# Designing an antibody Fv against a Thermoprotei transcriptional regulator

The target is a transcriptional regulator from Thermoprotei, and the sequence used here may be just one domain of it.

Target sequence: MGLVSSLSDKVAEVLSSKTRVKILKLLCEHGSLNISAIVRLTKLNHKVVKKGLQYLIEQGVIYEISLGRVKTYRLNPANPVARVIYELFTS

The binder is an antibody Fv with heavy (VH) and light (VL) variable domains.

Starting design: VH: QVQLQQPGAELVKPGASVKLSCKASGYTFTRYFMNWVKQRPGQGLEWIGNILERFDYTNYNERFKSKATLTVDTSSSTAYMQLSSLTSDDSAVYYCARLGMLSPSSSYWGQGTLVTVSA VL: EIVMTQAAPSVPVTPGESVSISCRSSKSLSDSIVGSLLYWFLQRPGQSPQLLIYRVSNRASGVPDRFSGSGSGTAFTLRISRVEAEDVGVYYCLQLHDTPLTFGAGTKLELK

Here is the predicted structure of the unmutated complex.
Amino acid sequence: MGLVSSLSDKVAEVLSSKTRVKILKLLCEHGSLNISAIVRLTKLNHKVVKKGLQYLIEQGVIYEISLGRVKTYRLNPANPVARVIYELFTS
Amino acid sequence: QVQLQQPGAELVKPGASVKLSCKASGYTFTRYFMNWVKQRPGQGLEWIGNILERFDYTNYNERFKSKATLTVDTSSSTAYMQLSSLTSDDSAVYYCARLGMLSPSSSYWGQGTLVTVSA
Amino acid sequence: EIVMTQAAPSVPVTPGESVSISCRSSKSLSDSIVGSLLYWFLQRPGQSPQLLIYRVSNRASGVPDRFSGSGSGTAFTLRISRVEAEDVGVYYCLQLHDTPLTFGAGTKLELK
Repeated sequence: MGLVSSLSDKVAEVLSSKTRVKILKLLCEHGSLNISAIVRLTKLNHKVVKKGLQYLIEQGVIYEISLGRVKTYRLNPANPVARVIYELFTS
Repeated sequence: QVQLQQPGAELVKPGASVKLSCKASGYTFTRYFMNWVKQRPGQGLEWIGNILERFDYTNYNERFKSKATLTVDTSSSTAYMQLSSLTSDDSAVYYCARLGMLSPSSSYWGQGTLVTVSA
Repeated sequence: EIVMTQAAPSVPVTPGESVSISCRSSKSLSDSIVGSLLYWFLQRPGQSPQLLIYRVSNRASGVPDRFSGSGSGTAFTLRISRVEAEDVGVYYCLQLHDTPLTFGAGTKLELK
């Protein structure tokens, strides 16, 4: 359990991994992507990407959408951490 | 130049609905939140909700969930807010606004639409 | 919901004087990296709101340096030195931390 005392501390924790930064930049640019697209575009292995996605889901920064057997991932704009991250990467 | 263009006024009857428009230009419309803000005559500003087309995301202030519906038309770069079941309490100026969070940030506001609900 | 309180509904001022406008939040707006997401707007008579200050203390483009912001936690201040006639209007604080986004009730700056 990570105790987050401020918005800034949570943002810094989320962005402390190069994997998570790469994933978040793609989702900010494309809106939503499935894991195969994320793996291809980041050039990271599948296990590393899946671990990064799981962390971001657990923190509420992204969420997963299932369309049949296809799973896509999207930034969660209801989360202020996600909104700050989005603004950083769209400006 | 970023511009948000709103009609100046709408006169509507109680019980009716109205659909307010906000036409955006000068930026990539789908990449930024569009916010809607209510201001009753002589009173302060109240946030209604926002919409972000890129994520198909809409968020409402709970006080407005049953009153307002936010939509967009990407082909015309226009945001819409429909207000339903109008009463005199809905008489106000309604602004659309882009609100930046980080540096360099600037806000961009429409000129506002005065909605008057009158029998 | 974060409640933003501007205790003074109006402040009379003589041109050339300096004034301060207060805003308090019901929750701490602390942030060690991006600052507090606290913003000041001016609404001049008959006009839309105009951004003056973003993230507590940063002036928006084109805002004169006689406007300055300060504060942290739950207490924030907008200071206007050498007030001019064009500064008349209603000043609002806004927090962008949590939805619903919330404004203070406004403080009207009036010439004596």

The site centres on a helical stretch of the target that includes Pro80, Arg83, Val84, Tyr86, Glu87, Leu88 and Thr90. Nearby lie strand residues Tyr63, Arg74 and Leu75, loop residues Pro77 and Ala78, and the segments from Ser6 to Ser8 and Leu27 to Gly31.

Numbering is sequential along each chain. Binder residues carry VH or VL, and unprefixed residues belong to the target. Each mutant is made from, and compared with, the current lead, the best design up to that point. All structures and binding effects here are computed, and only experiments could confirm them.

## Mutant 1

What does VL His97Leu do in CDR-L3?

Predicted binding is stronger. Histidine contributes a backbone hydrogen bond to Arg83, which leucine keeps while also resting against Pro80. A nonpolar side chain plausibly suits the proline ring better than a polar one does. Elsewhere, VL Asp31 gains a hydrogen bond to the Leu7 backbone, and VL Ser32 loses its backbone bond to Ser8. This mutant becomes the current lead.

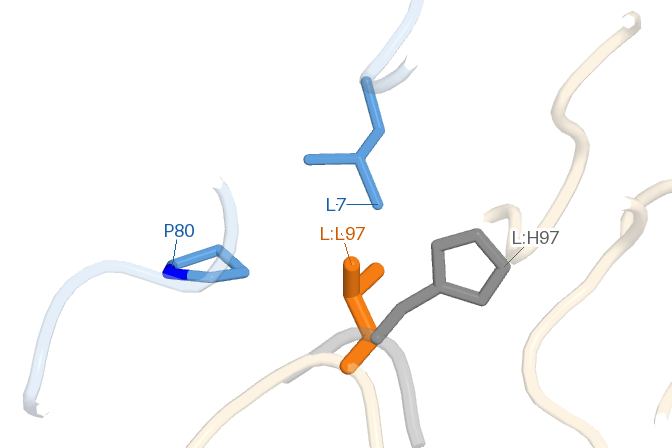
VL His97Leu near Leu7 and Pro80, with the old side chain gray, the new one orange and target residues blue, as in all close-ups. These views use one predicted model apiece and draw its polar contacts as dashes; only those that persist from model to model count as bonds in the text.

## Mutant 2

How does VH Phe55Tyr in CDR-H2 fare together with VL Ser32Arg, Ile33Val and Val34Ile in CDR-L1?

Predicted affinity is about the same. Like phenylalanine, tyrosine lies against Gly31, Arg74, Leu75, Pro77 and Tyr86, but it trades contact with Cys28 for a hydrogen bond to the Leu27 backbone. VL Arg32 finds no lasting partner where serine grazed Ser6 and Ser8, and VL Val33 preserves the contact with Ser8. VL Ile34 meets Leu7, Ser8 and Val84 more fully than valine did. Individual effects may be small or may cancel, and none of these replacements is kept.

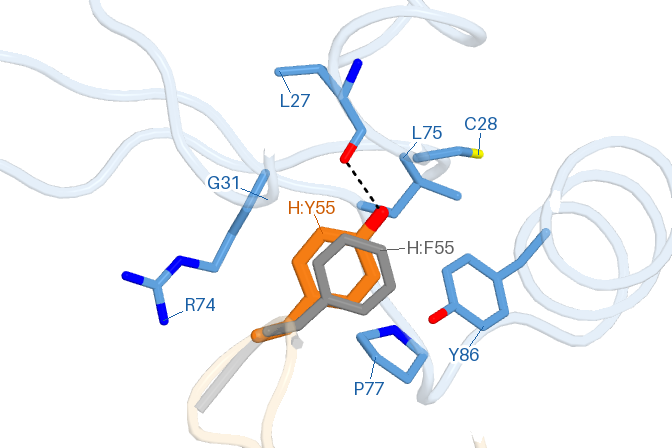
VH Phe55Tyr among Leu27, Cys28, Gly31, Arg74, Leu75, Pro77 and Tyr86.

## Mutant 3

What follows from VH Tyr57Ile in CDR-H2?

Predicted binding is far weaker. The tyrosine lies against Pro77, whereas the isoleucine mutant cannot be placed reliably on the target, so its contacts are unknown. Aromatic faces often stack well on proline, and a short, branched side chain may be a poor substitute. The current lead stands.

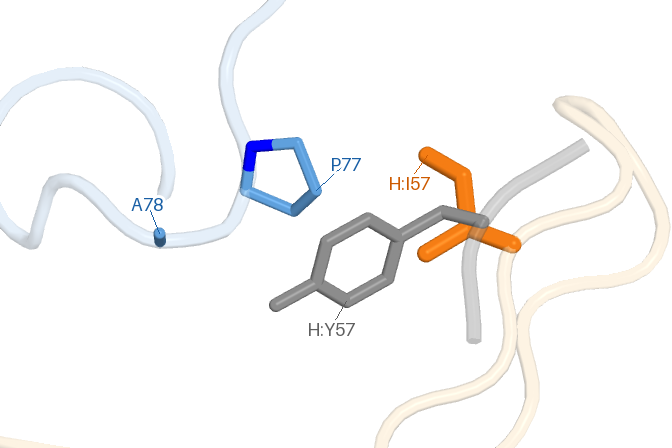
VH Tyr57Ile with Pro77 and Ala78.

## Mutant 4

How does the design respond to VH Phe33Met in CDR-H1?

The replacement is predicted to be harmless, though no improvement. Phenylalanine touches Pro77 and Arg83, while methionine only brushes Pro77. VH Leu52 also loses contact with Tyr86, but VH Asp56 gains a salt bridge to Arg74, which may compensate. The current lead keeps phenylalanine.

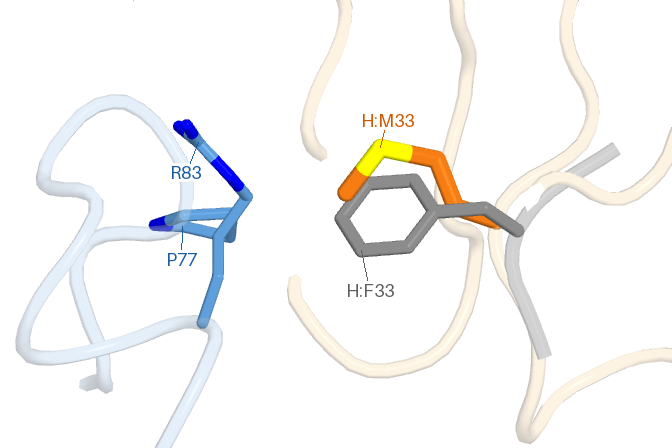
VH Phe33Met beside Pro77 and Arg83.

## Mutant 5

What is the effect of VL Leu97Gly in CDR-L3?

Predicted affinity falls. Glycine retains the backbone hydrogen bond to Arg83 but has no side chain to cover Pro80. VL Asp31 also lets go of Leu7, and VH Tyr32 of Thr90. Histidine, leucine and glycine all make the Arg83 bond, so leucine's advantage probably comes from its nonpolar side chain. Leucine stays.

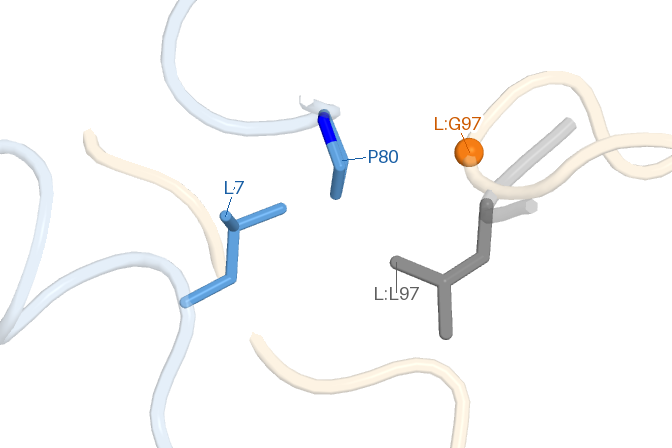
VL Leu97Gly near Leu7 and Pro80.

## Mutant 6

Where does VH Tyr57Lys in CDR-H2 leave the design?

It is predicted to impair binding severely. Lysine still reaches Pro77 and adds Tyr63, and VH Asp56 forms a salt bridge with Arg74. However, VH Arg31 and VH Tyr32 lose Thr90, and VH Phe33 loses Arg83. Touching Pro77 seems insufficient, perhaps because a flexible, charged chain cannot seat the loop as a flat ring does. The replacement is dropped.

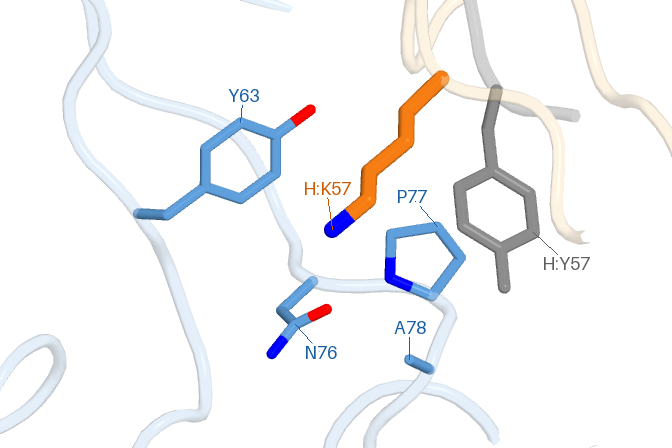
VH Tyr57Lys with Tyr63, Asn76, Pro77 and Ala78.

## Mutant 7

What comes of VH Gly100Glu in CDR-H3?

Predicted binding is essentially unchanged. Glycine makes only glancing contact with Glu87, and glutamate brings a negative charge close to that acidic residue. Any repulsion may be offset by the contact that VH Met101 gains with Glu87. The current lead retains glycine.

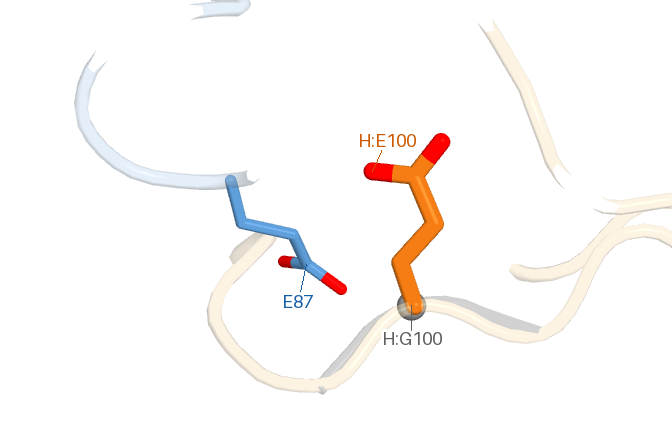
VH Gly100Glu next to Glu87.

## Mutant 8

What happens when VH Asp56Asn (CDR-H2) is combined with VL Asp31Ser and Ile33Leu (CDR-L1) and VL Leu96Val (CDR-L3)?

The combination is predicted to be harmful. VL Asp31 hydrogen-bonds to Ser8 and the Leu7 backbone, whereas serine merely rests against Leu7. VL Val96 loses the backbone bond that leucine made to Arg83. VH position 56 only skims Arg74 with either residue.

In return, VL Leu33 adds contact with Val11 and a backbone bond to Ser8, and VL Ser32 also bonds to Ser8. The losses may outweigh these gains, but no single replacement can be blamed. None is carried forward.

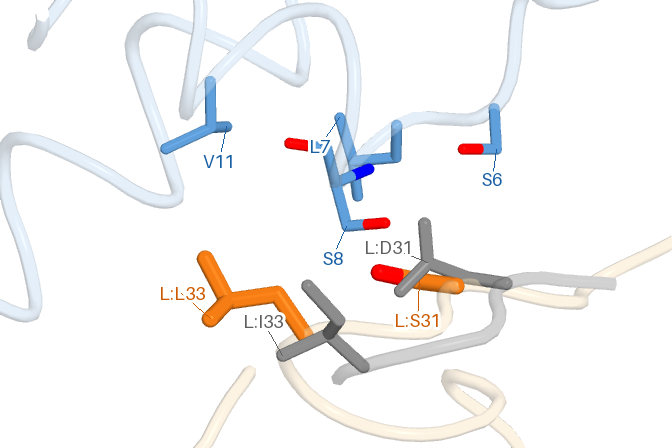
VL Asp31Ser and VL Ile33Leu with Ser6, Leu7, Ser8 and Val11.

## Mutant 9

What difference does VH Leu52Ile make in CDR-H2?

Predicted affinity rises. Both isomers sit against Tyr86, so the contacts do not explain the gain. Isoleucine branches closer to the backbone, which might improve the fit or steady the loop. This mutant is now the current lead.

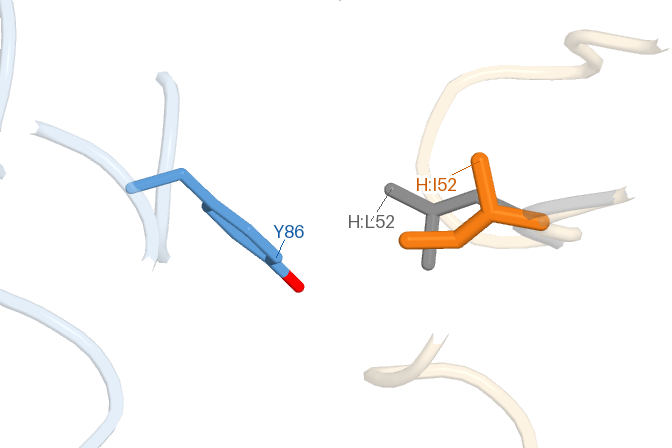
VH Leu52Ile against Tyr86.

## Mutant 10

What is the joint effect of VH Tyr57Phe (CDR-H2), VH Met101Leu (CDR-H3), VL Val34Ile (CDR-L1) and VL Leu101Phe (CDR-L3)?

Together they are predicted to improve binding. VH Phe57 preserves the ring against Pro77 and Ala78. VH Leu101 keeps methionine's contact with Arg83 and its backbone bond to Glu87, while shifting its packing from Glu87 to the nonpolar Val84. VL Ile34 settles against Leu7, Ser8 and Val84, which valine only grazed. VL Phe101 reaches Arg83 where leucine had no stable partner, and VH Phe55 gains Cys28.

Fuller nonpolar packing is a plausible cause, though the credit cannot be divided. VL Val34Ile also appeared in mutant 2 without a net gain. The whole set passes into the current lead.

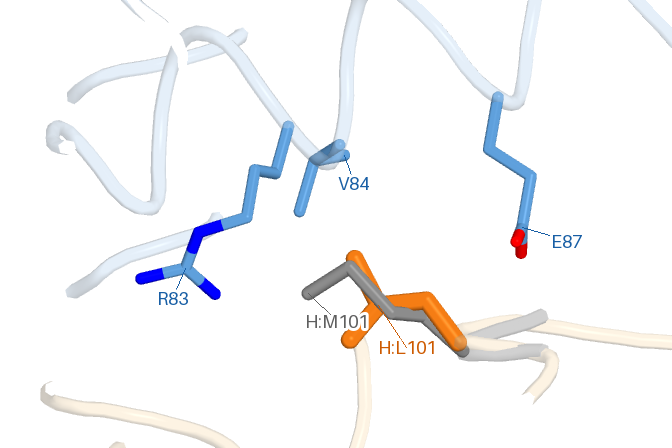
VH Met101Leu with Arg83, Val84 and Glu87.

## Mutant 11

How does VH Ile52Phe in CDR-H2 compare?

Predicted binding is weaker. The ring still touches Tyr86, and VH Phe33 gains Arg83, but the backbone hydrogen bond of VH Phe55 moves from Arg74 to Tyr63. The bulkier side chain may nudge the loop out of its preferred position. Isoleucine remains.

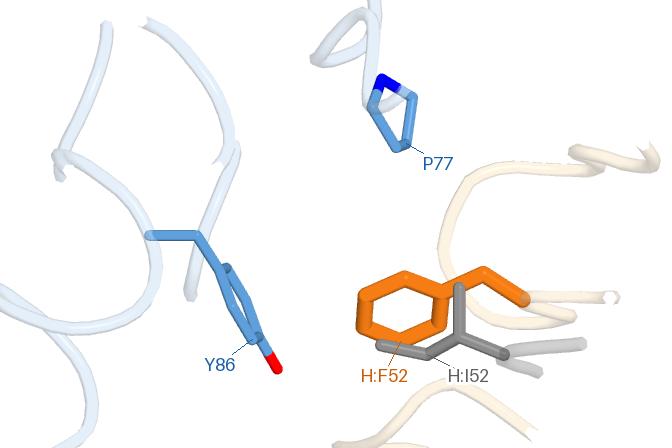
VH Ile52Phe near Pro77 and Tyr86.

## Mutant 12

What results from VH Phe57Met in CDR-H2?

Predicted affinity falls sharply. Methionine touches Tyr63 and Pro77 but gives up Ala78, and VH Phe55 loses Cys28. Isoleucine, lysine and methionine differ in shape and charge, yet all fare badly here, which suggests that the aromatic ring itself matters. Phenylalanine is retained.

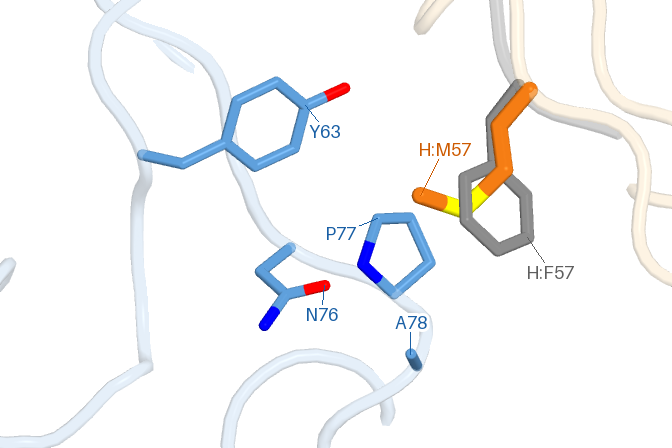
VH Phe57Met with Tyr63, Asn76, Pro77 and Ala78.

## Mutant 13

How does VL Phe101Pro in CDR-L3 turn out?

This replacement is predicted to impair binding. Phenylalanine lies against Arg83, while proline makes no persistent contact with the target. Aromatic rings pair well with arginine, so losing that partner is a likely cause, although proline could also distort the loop. The current lead is unchanged.

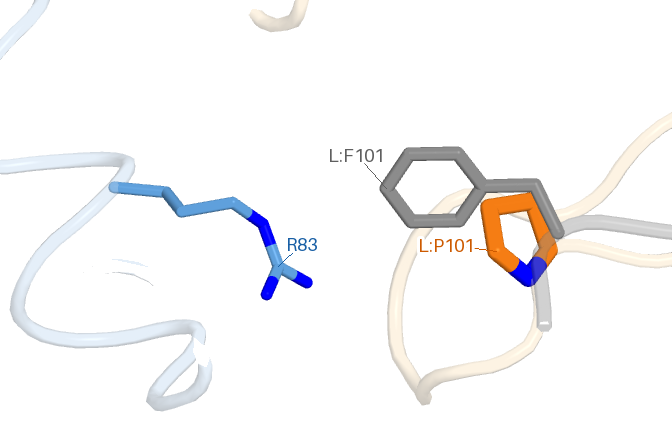
VL Phe101Pro beside Arg83.

## Mutant 14

What does VH Tyr32His change in CDR-H1?

Predicted binding stays about level. Tyrosine touches Thr90, and the smaller histidine has no consistent partner. That contact apparently contributes little. With nothing gained, tyrosine stays.

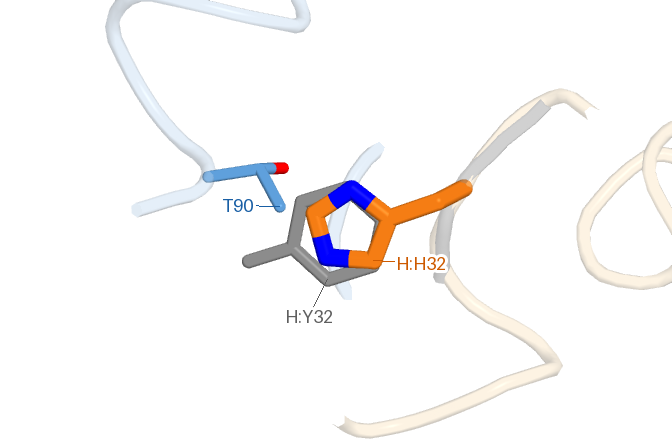
VH Tyr32His near Thr90.

## Mutant 15

What does VL Asp31Ser in CDR-L1 do on its own?

It is predicted to be harmless but no better. In the current lead, aspartate only brushes Ser6, so there is little to lose. Serine hydrogen-bonds to Ser8, and VL Ile34 gains a backbone bond to it, while VL Ile33 loses contact there. Because the aspartate was more engaged in the design behind mutant 8, this result cannot settle its role in that combination. The replacement is not adopted.

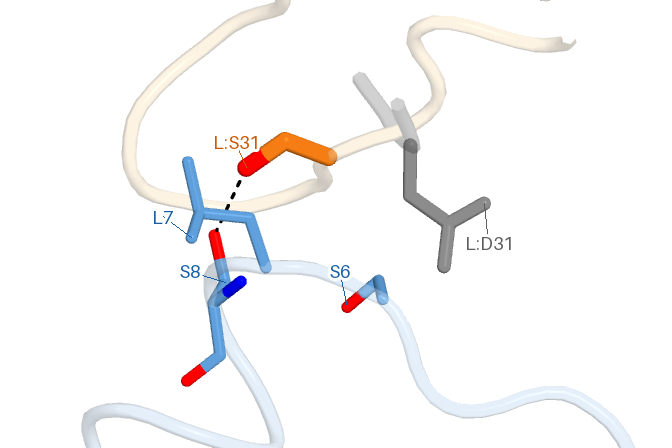
VL Asp31Ser with Ser6, Leu7 and Ser8.

## The final design

Mutant 10 is the best overall. It carries VH Leu52Ile, Tyr57Phe and Met101Leu, with VL Val34Ile, His97Leu and Leu101Phe. Its predicted binding is far stronger than that of the starting design, and its interface is modelled with confidence.

Final sequence: VH: QVQLQQPGAELVKPGASVKLSCKASGYTFTRYFMNWVKQRPGQGLEWIGNIIERFDFTNYNERFKSKATLTVDTSSSTAYMQLSSLTSDDSAVYYCARLGLLSPSSSYWGQGTLVTVSA VL: EIVMTQAAPSVPVTPGESVSISCRSSKSLSDSIIGSLLYWFLQRPGQSPQLLIYRVSNRASGVPDRFSGSGSGTAFTLRISRVEAEDVGVYYCLQLLDTPFTFGAGTKLELK

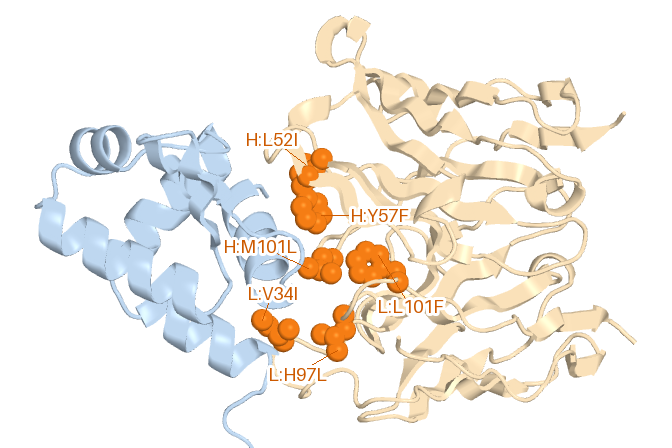
The whole final complex, with the target pale blue, the binder pale orange and side chains that differ from the start as orange spheres.

## What this target wants

The predictions most clearly favor an aromatic ring at VH 57, over Pro77 and Ala78. They also favor isoleucine at VH 52 against Tyr86, leucine at VL 97 against Pro80, and phenylalanine at VL 101 against Arg83. Leucine at VH 101 and isoleucine at VL 34 add nonpolar cover around Val84, though they are supported only as part of a group.

The modelled interface also rests on the ring of VH Phe55, on VH Leu102 against Val84 and Leu88, and on backbone hydrogen bonds to Arg74, Arg83 and Glu87, although their separate contributions are untested. VH 32, VH 33, VH 100 and VL 31 tolerate the single replacements tried without predicted benefit.

The predictions argue against nonaromatic side chains at VH 57, a bulky ring at VH 52, glycine at VL 97 and proline at VL 101. Overall, they favor well-fitted nonpolar side chains supported by backbone hydrogen bonds.